Researcher: The target is bacterial flavin-dependent thymidylate synthase: MRVTLITHTPEPEKVIAFAARRCYSALPNDELWEKVKAADYRDFLRKLIKRGHLTPVEHASFTFAVEGVSRACLAQITRHRIASFSVQSQRYVKGFSFVVPPKAVEQGKEKEFIAAMEECRRFYERLLEFLPAEDARFVLPQAAETKFVVTMNARELLHFFSLRLCLRAQWEIRRVAEKMLELVKPLAPTVFEQAGPPCLRGPCPEGEEGCGKIEEVRSKYLG

The starting minibinder is: DDGYEMYSFYADDADGNEARWVVFREGDTLSGYKVDYDEEDDSYVYYPVPFTTTDVEEAIRLVVQ

The two are predicted to dock like this:
């Protein structure tokens, strides 16, 4: 899979700090902006985030191009409704690209997975003889590869990371989330410094039904 | 004997980048794929490569693009 950061809000943490201070300042916008740019806002931002005051972080947005992921991954990520999506249409003329799960390869079952994909391709091509692609695509597997563009603000990204970086999340969407975090963390290091599963910030909310690997997860994200 | 065979190998694509290639056989039918695997990605994406042959050795030569 490939995840590319196309664009983002310039100076995202300064914009967030400005938005957060707007409600409590009598200064004109230009004066407040200069004051925010000159200040070390990191401790202020940390306090906002720790207190759950996340409305100001909505003012920073990040746009990604994602490819080499399954339709199953797309179905999971599009449940994040505060995001904007542009998705590749499924209108294959002949054959389709597909994702093979790493576990199928690790278990020596790659050949069997490809055989299943070949059966799906034969059904699809047979249906194309008398159906338009928009209907014939109903027999395409969840493993079919797709491409999309997604925009999320920093508040939605923090929520997305809290859900999808957990080891109980499906491996594919978890990897998309990992790559997104790697791209945004250098750009907004204060906002994203504790981004990740809830177990970074307290006990596992699943309790005894958790992954049982809280120390491993904390080591990965908190270092 | 499961009725199908897979031939997997590495060769440079048209841009000079090393790629993995697959020729899959089921009976008299041959299918070809370029396999995209990034070492950081840990996932495998199969892109079909069209060719017309029933000879595996010819398919192996034709699939590399």
């Amino acid at each position: 899979m490939r995840v590319t950061l196309i664009t983002h809000t310039p100076e995202p943490e300064k914009v967030i700090a400005f938005a957060a201070r707007r409600c409590y300042s009598a200064l004109p916008n230009d004066e407040l902006w200069e004051k925010v740019k000159a200040a070390d806002y990191r401790d202020f931002l940390r306090k906002l985030i720790k207190r759950g005051h996340l409305t100001p972080v909505e003012h920073a947005s990040f746009t990604f191009a994602v490819e080499g992921v399954s339709r199953a991954c797309l179905a999971q990520i599009t449940r994040h409704r505060i995001a904007s999506f542009s998705v590749q249409s499924q209108r294959y003329v002949k054959g389709f690209s597909f994702v093979v799960p790493p576990k199928a390869v690790e278990q020596g079952k790659e050949k069997e997975f490809i055989a299943a994909m070949e059966e799906c391709r034969r059904f699809y091509e047979r249906l194309l003889e008398f159906l338009p692609a928009e209907d014939a695509r109903f027999v395409l597997p969840q493993a079919a590869e797709t491409k999309f563009v997604v925009t999320m603000n920093a508040r939605e990204l923090l929520h997305f990371f809290s859900l999808r970086l957990c080891l109980r999340a499906q491996w594919e969407i978890r990897r998309v989330a990992e790559k997104m975090l790697e791209l945004v963390k250098p750009l907004a290091p204060t906002v994203f410094e504790q981004a990740g599963p809830p177990c970074l910030r307290g006990p596992c909310p699943e309790g005894e039904e958790g992954c049982g690997k809280i120390e491993e997860v904390r080591s990965k994200y908190l270092g | 004997d499961d009725g199908y065979e897979m031939y997997s190998f590495y060769a440079d694509d048209a841009d000079g980048n090393e790629a993995r290639w697959v020729v899959f056989r089921e009976g008299d039918t041959l299918s070809g794929y370029k396999v995209d695997y990034d070492e950081e990605d840990d996932s495998y994406v199969y892109y079909p490569v069209p060719f017309t042959t029933t000879d595996v050795e010819e398919a192996i030569r034709l699939v590399v693009q």

Modeller: All structures and binding effects here are computed predictions, not measurements.

Researcher: The first binder mutant has glutamate in place of Thr29, phenylalanine in place of Tyr46, arginine in place of Pro48 and aspartate in place of Pro50. Tyr46 lies against target Phe98, Val100 and Ile114 and hydrogen-bonds to Glu110, Pro48 touches target Phe96 and Ser97, and the other two make no lasting contact. Is it worth it?

Modeller: Probably, yes. A gain in binding is predicted, making this the current lead. Glu29 forms salt bridges with target Arg121 and Arg122, and Phe46 keeps the packing without the Glu110 hydrogen bond. Arg48 meets target Gly95, Phe96 and Ser97, while Asp50 grazes target Lys94. This mutant alone cannot apportion the credit.

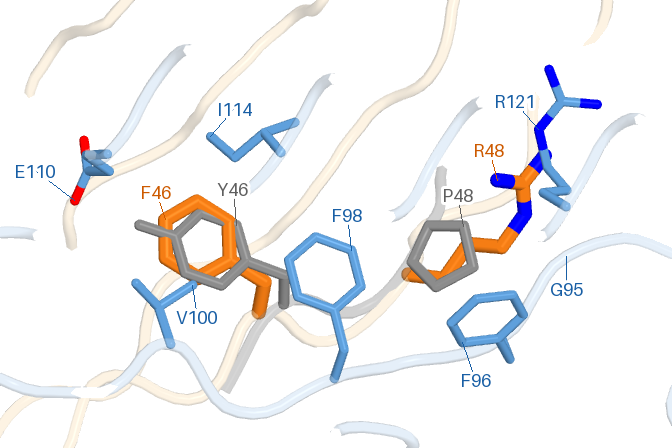
Phenylalanine in place of Tyr46 and arginine in place of Pro48 (old gray, new orange), near target Phe96, Phe98 and Glu110 (blue). Here and below, any dashes link polar atoms that lie close in one sampled model; a bond that most other predictions lack is treated as absent in the text.

Researcher: Binder Ser31 and Tyr33 hydrogen-bond to target Glu118, Tyr33 also touches target Phe98, and Glu40 and Asp50 only skim the surface. Would glutamine in place of Ser31, arginine in place of Tyr33, aspartate in place of Glu40 and tryptophan in place of Asp50 make the binder better?

Modeller: Probably not; it looks far worse, with no reliable binding arrangement predicted. Disturbing the bonds to Glu118 is one possible cause.

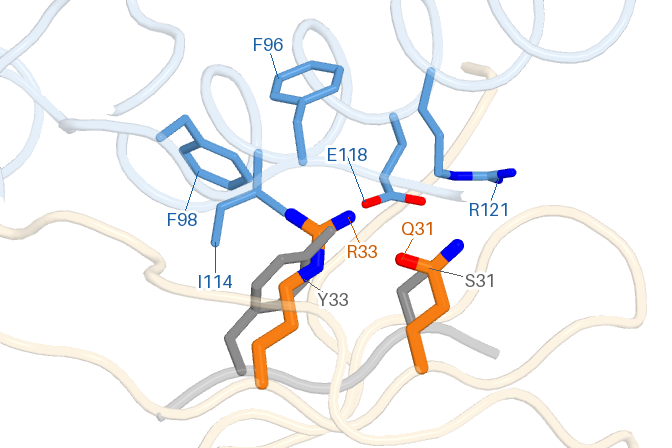
Arginine in place of Tyr33 and glutamine in place of Ser31, overlaid on the earlier pose near target Phe98 and Glu118.

Researcher: Binder Tyr47 rests against target Glu145. Is the version with phenylalanine in place of Tyr47 a better binder than the current lead?

Modeller: No, they are predicted to be on par, so tyrosine stays. The new ring touches target Glu145 and Gly68, suggesting the hydroxyl is dispensable.

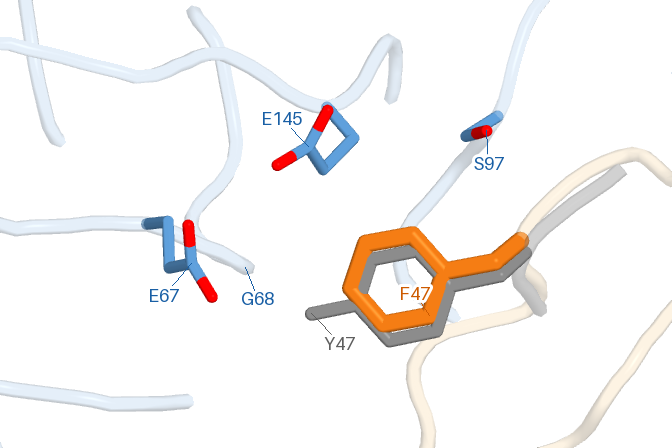
Phenylalanine in place of Tyr47, near target Gly68 and Glu145.

Researcher: Binder Asp41, in a loop, pairs with target Arg175 and Lys179 and hydrogen-bonds to the backbone of target Met1. Does tryptophan in place of Asp41 reduce the hold?

Modeller: No, the predicted hold is about the same, and aspartate stays. Tryptophan lies against target Arg175, Glu178 and Lys179, so packing may offset the lost salt bridges.

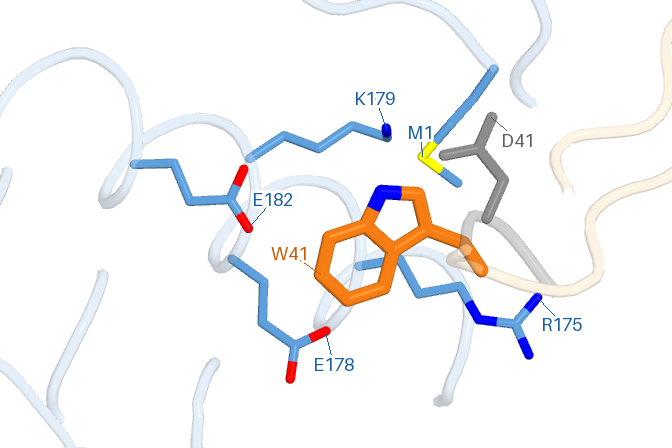
Tryptophan in place of Asp41, near target Arg175, Glu178 and Lys179.

Researcher: Binder Asp50, also in a loop, hardly reaches target Lys94. Does methionine in place of Asp50 sacrifice binding strength?

Modeller: No, predicted strength is preserved, though the mutation is not kept. Methionine settles against Lys94, a contact that is probably too peripheral to matter.

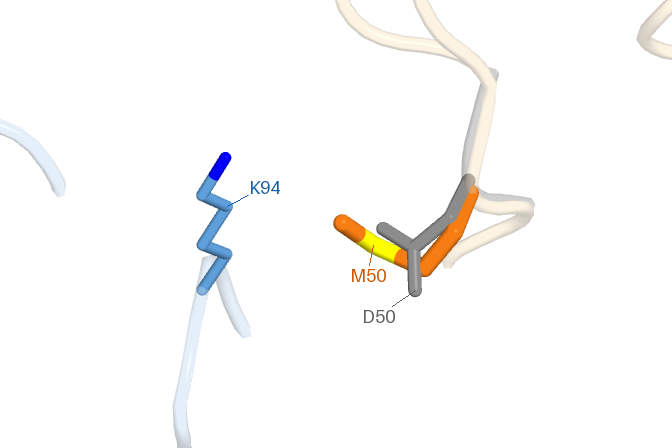
Methionine in place of Asp50, near target Lys94.

Researcher: Binder Met6 touches target Lys111, Tyr33 meets target Phe98 and Glu118, Asp42 grazes the surface, and Tyr44 covers target Pro102 and Val105. Does binding survive lysine in place of Met6, asparagine in place of Tyr33, tryptophan in place of Asp42 and isoleucine in place of Tyr44 intact?

Modeller: No, it is predicted to weaken drastically, and no dependable complex emerges. Removing two interface tyrosines may be responsible, but no mutation is isolated here.

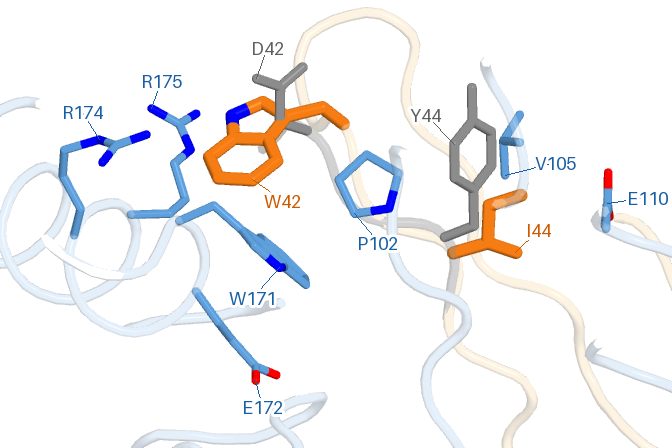
Isoleucine in place of Tyr44 and tryptophan in place of Asp42, near target Pro102, Val105 and Trp171.

Researcher: What about glutamine in place of Met6, which leans on target Lys111 from the binder's first strand? Is it worth it?

Modeller: Not for binding; no change is expected, so methionine stays. Glutamine keeps that contact and hydrogen-bonds to target Glu110, perhaps only repaying the cost of shedding water.

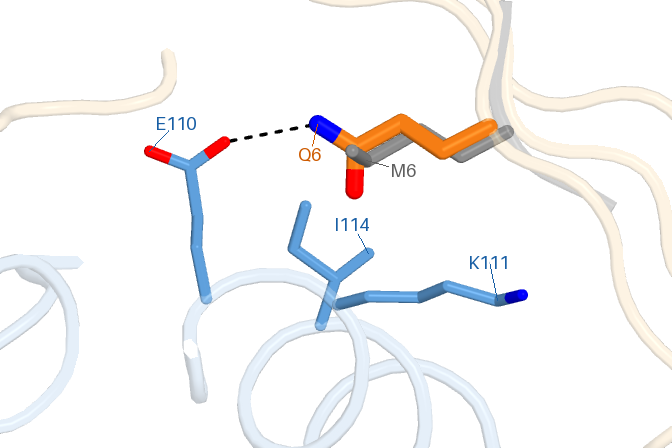
Glutamine in place of Met6, near target Glu110 and Lys111.

Researcher: Phe24, on the binder's second strand, covers Ile114, Ala115 and Glu118 of a target helix. Would isoleucine in place of Phe24 make the binder better?

Modeller: Probably not; predicted binding is worse. Isoleucine still reaches Ile114 and Glu118 but loses Ala115, and binder Tyr4 loses a backbone hydrogen bond to target Lys111. The broad ring likely covers the helix better.

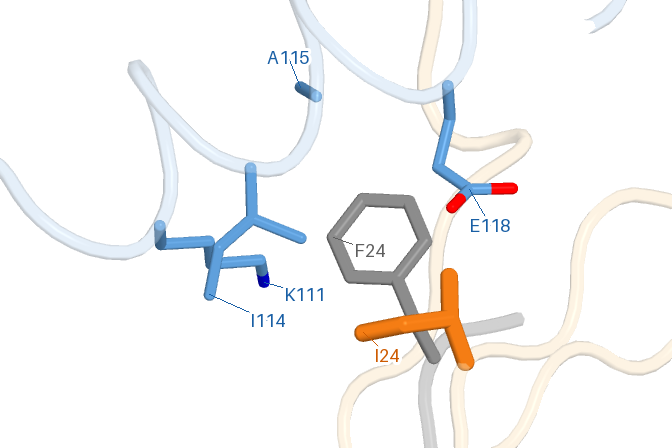
Isoleucine in place of Phe24, near target Ile114, Ala115 and Glu118.

Researcher: Binder Glu26 and Glu29 pair with target Arg122, while Tyr44 and Phe46 lie along target Val100 and Phe98. Is a version with aspartate in place of Glu26, phenylalanine in place of Glu29, phenylalanine in place of Tyr44 and asparagine in place of Phe46 a better binder?

Modeller: No, it is predicted to be far poorer, with no trustworthy placement. Lost salt bridges and a small polar residue facing a hydrophobic patch could both contribute.

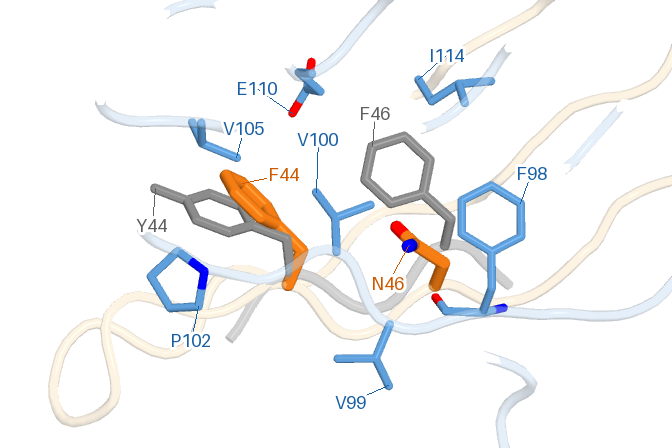
Asparagine in place of Phe46 and phenylalanine in place of Tyr44, overlaid on the earlier pose near target Phe98, Val100 and Val105.

Researcher: Binder Arg48 lies against target Gly95 and Phe96, close to the like-charged Arg121. Does glutamate in place of Arg48 reduce the hold?

Modeller: Yes, the modelled hold is reduced. Glutamate hydrogen-bonds to the Phe96 backbone but gives up the packing, and binder Glu29 loses its bridge to target Arg121. Those contacts seem to matter more than relieving the repulsion.

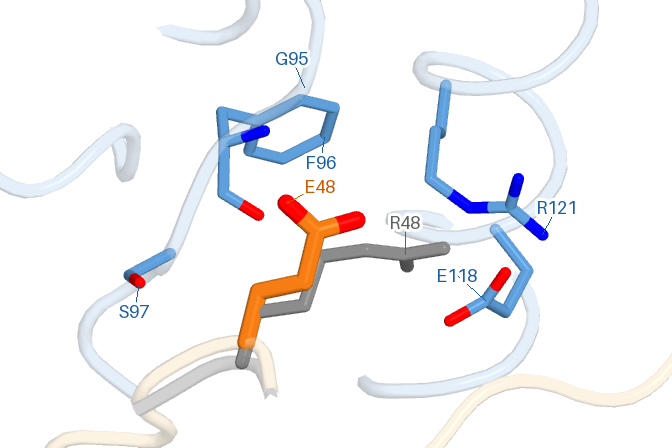
Glutamate in place of Arg48, near target Gly95, Phe96 and Arg121.

Researcher: Val45, on the binder's fourth strand, sits against target Gly68. Does histidine in place of Val45 sacrifice binding strength?

Modeller: Yes, a great deal of predicted strength is lost, and the binder's position becomes uncertain. Histidine may be too bulky or polar here, and valine also favors strand structure more.

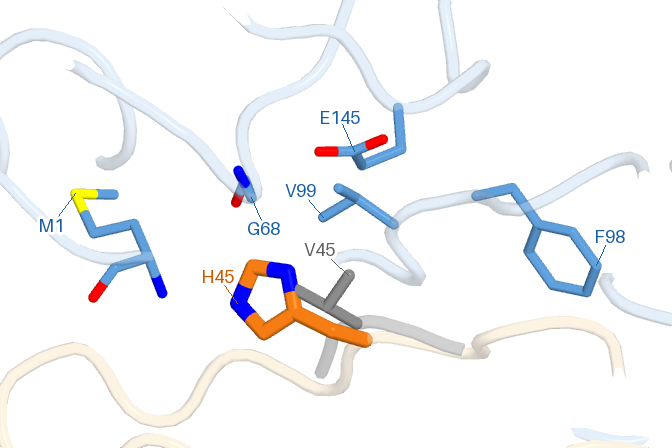
Histidine in place of Val45, near target Gly68, Val99 and Glu145.

Researcher: Binder Phe46 nestles among target Phe98, Val100, Glu110 and Ile114. Does binding survive valine in place of Phe46 intact?

Modeller: No, computed binding weakens severely, leaving no convincing complex. Valine is hydrophobic, but probably too short to fill the ring's space.

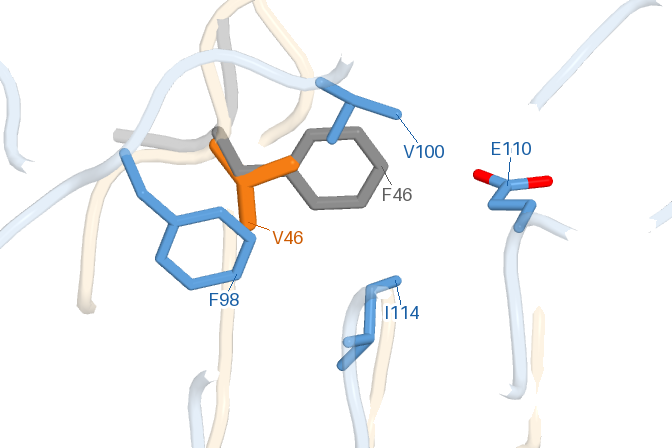
Valine in place of Phe46, near target Phe98, Val100 and Ile114.

Researcher: Binder Asp42 only brushes target Pro102, Trp171 and Arg175. Is asparagine in place of Asp42 worth it?

Modeller: Probably, yes. A gain in binding is predicted, and this becomes the current lead. Asparagine rests on Pro102, and a neutral amide may sit more easily there, near the target's acidic Glu106.

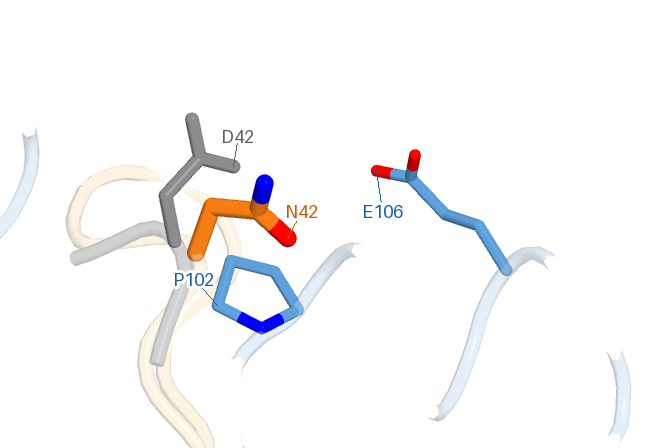
Asparagine in place of Asp42, near target Pro102 and Glu106.

Researcher: Binder Glu5 makes only glancing contact with target Lys111. Would aspartate in place of Glu5 make the binder better?

Modeller: Probably not; the prediction looks unchanged, and glutamate stays. Aspartate has the same charge and marginal contact, so there is presumably little at stake.

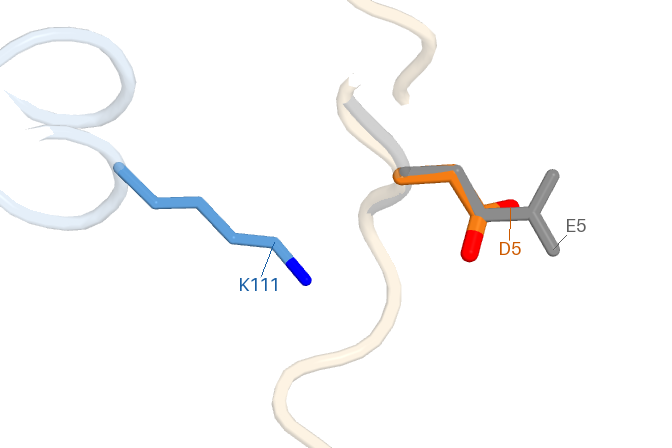
Aspartate in place of Glu5, near target Lys111.

Researcher: Returning to the ring against target Phe98, Val100, Glu110 and Ile114, is the version with tyrosine in place of Phe46 a better binder than the current lead?

Modeller: No, it is predicted to be poorer, which supports the earlier switch to phenylalanine. Tyrosine keeps the packing and regains its hydrogen bond to Glu110, so its own contacts do not explain the drop. Partly burying a hydroxyl may cost more than that bond returns.

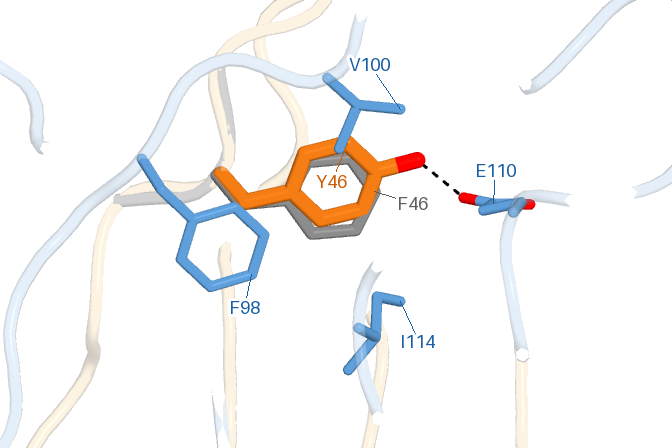
Tyrosine in place of Phe46, near target Phe98, Glu110 and Ile114.

Researcher: Binder Glu26 forms a salt bridge with target Arg122 but lies near target Glu119. Does threonine in place of Glu26 reduce the hold?

Modeller: No, the predicted hold becomes firmer, and this is now the current lead. Threonine fits against target Glu118 and Arg122, while binder Tyr4 gains contact with target Glu119 and binder Phe24 with target Lys111. Less repulsion and closer packing plausibly outweigh the lost bridge.

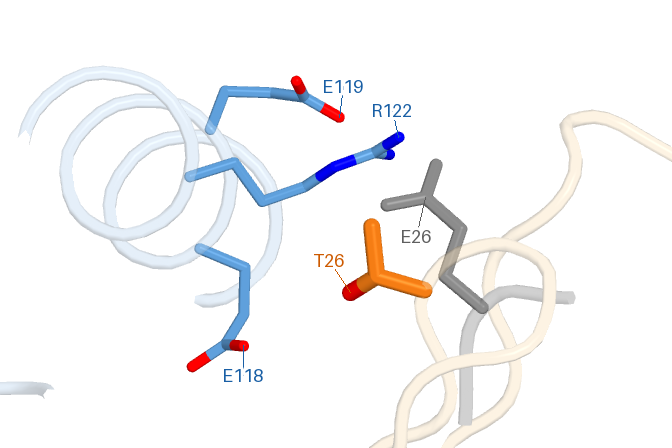
Threonine in place of Glu26, near target Glu118, Glu119 and Arg122.

Researcher: Tyr33, on the binder's third strand, touches target Phe98 and hydrogen-bonds to target Glu118. Does glutamate in place of Tyr33 sacrifice binding strength?

Modeller: Yes, predicted strength falls steeply, with no credible bound arrangement. Glutamate removes the ring and probably repels Glu118. The mutants carrying arginine or asparagine here also fit a need for tyrosine, though they include other mutations.

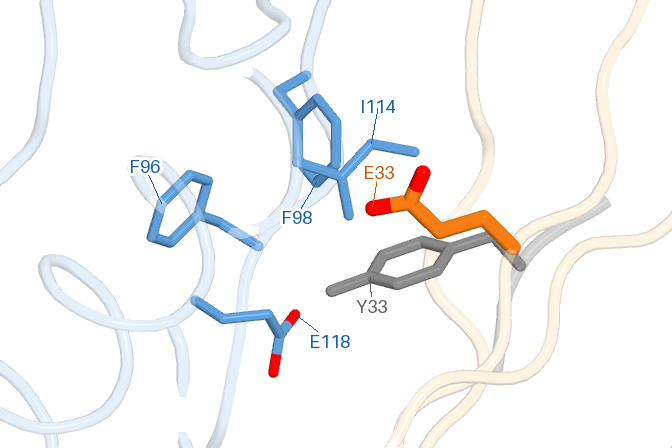
Glutamate in place of Tyr33, overlaid on the earlier pose near target Phe98 and Glu118.

Researcher: Binder Tyr44 pairs its backbone with target Val100 and covers target Pro102 and Val105. Does binding survive leucine in place of Tyr44 intact?

Modeller: No, it is expected to weaken. Leucine keeps the backbone bond and touches target Val105 and Glu110, but loses Pro102. The ring probably spans this surface better, although contacts also shift elsewhere.

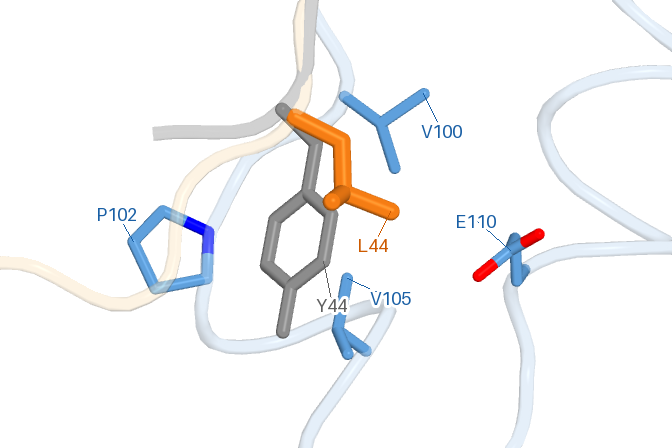
Leucine in place of Tyr44, near target Val100, Pro102 and Val105.

Researcher: Which design is best overall?

Modeller: The current lead, which is predicted to bind far better than the start. It carries Thr26, Glu29, Asn42, Phe46, Arg48 and Asp50: DDGYEMYSFYADDADGNEARWVVFRTGDELSGYKVDYDEEDNSYVFYRVDFTTTDVEEAIRLVVQ

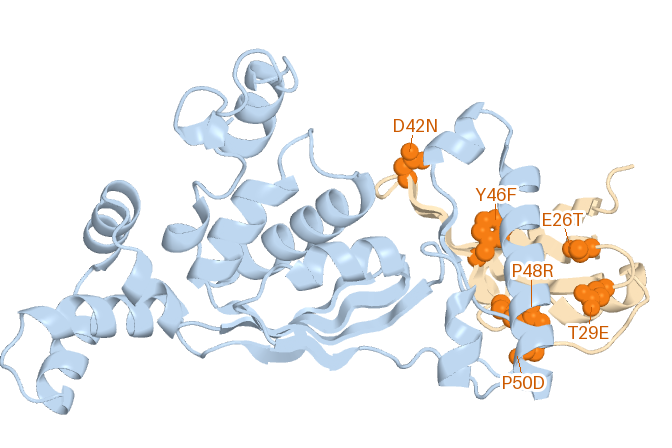
The final complex, with the target pale blue, the binder pale orange and side chains that differ from the start as orange spheres.

Researcher: What does this target want from a binder?

Modeller: The predictions favor a binder strand whose backbone pairs with target Phe98 and Val100. Along it, they prefer neutral Asn42, aromatic Tyr44, compact Val45, phenylalanine at 46 and the long side chain of Arg48. Facing the target helix, they favor the rings of binder Phe24 and Tyr33, the latter bonding to target Glu118, and uncharged Thr26 near target Glu119. Binder Glu29 complements target Arg121 and Arg122, though its effect is never isolated.

They disfavor swapping those rings for smaller or charged side chains, histidine at 45, a hydroxyl on the ring at 46, and acidic residues at 26, 42 or 48. The single mutations at binder positions 5, 6, 41, 47 and 50 make little predicted difference, even where they add a contact.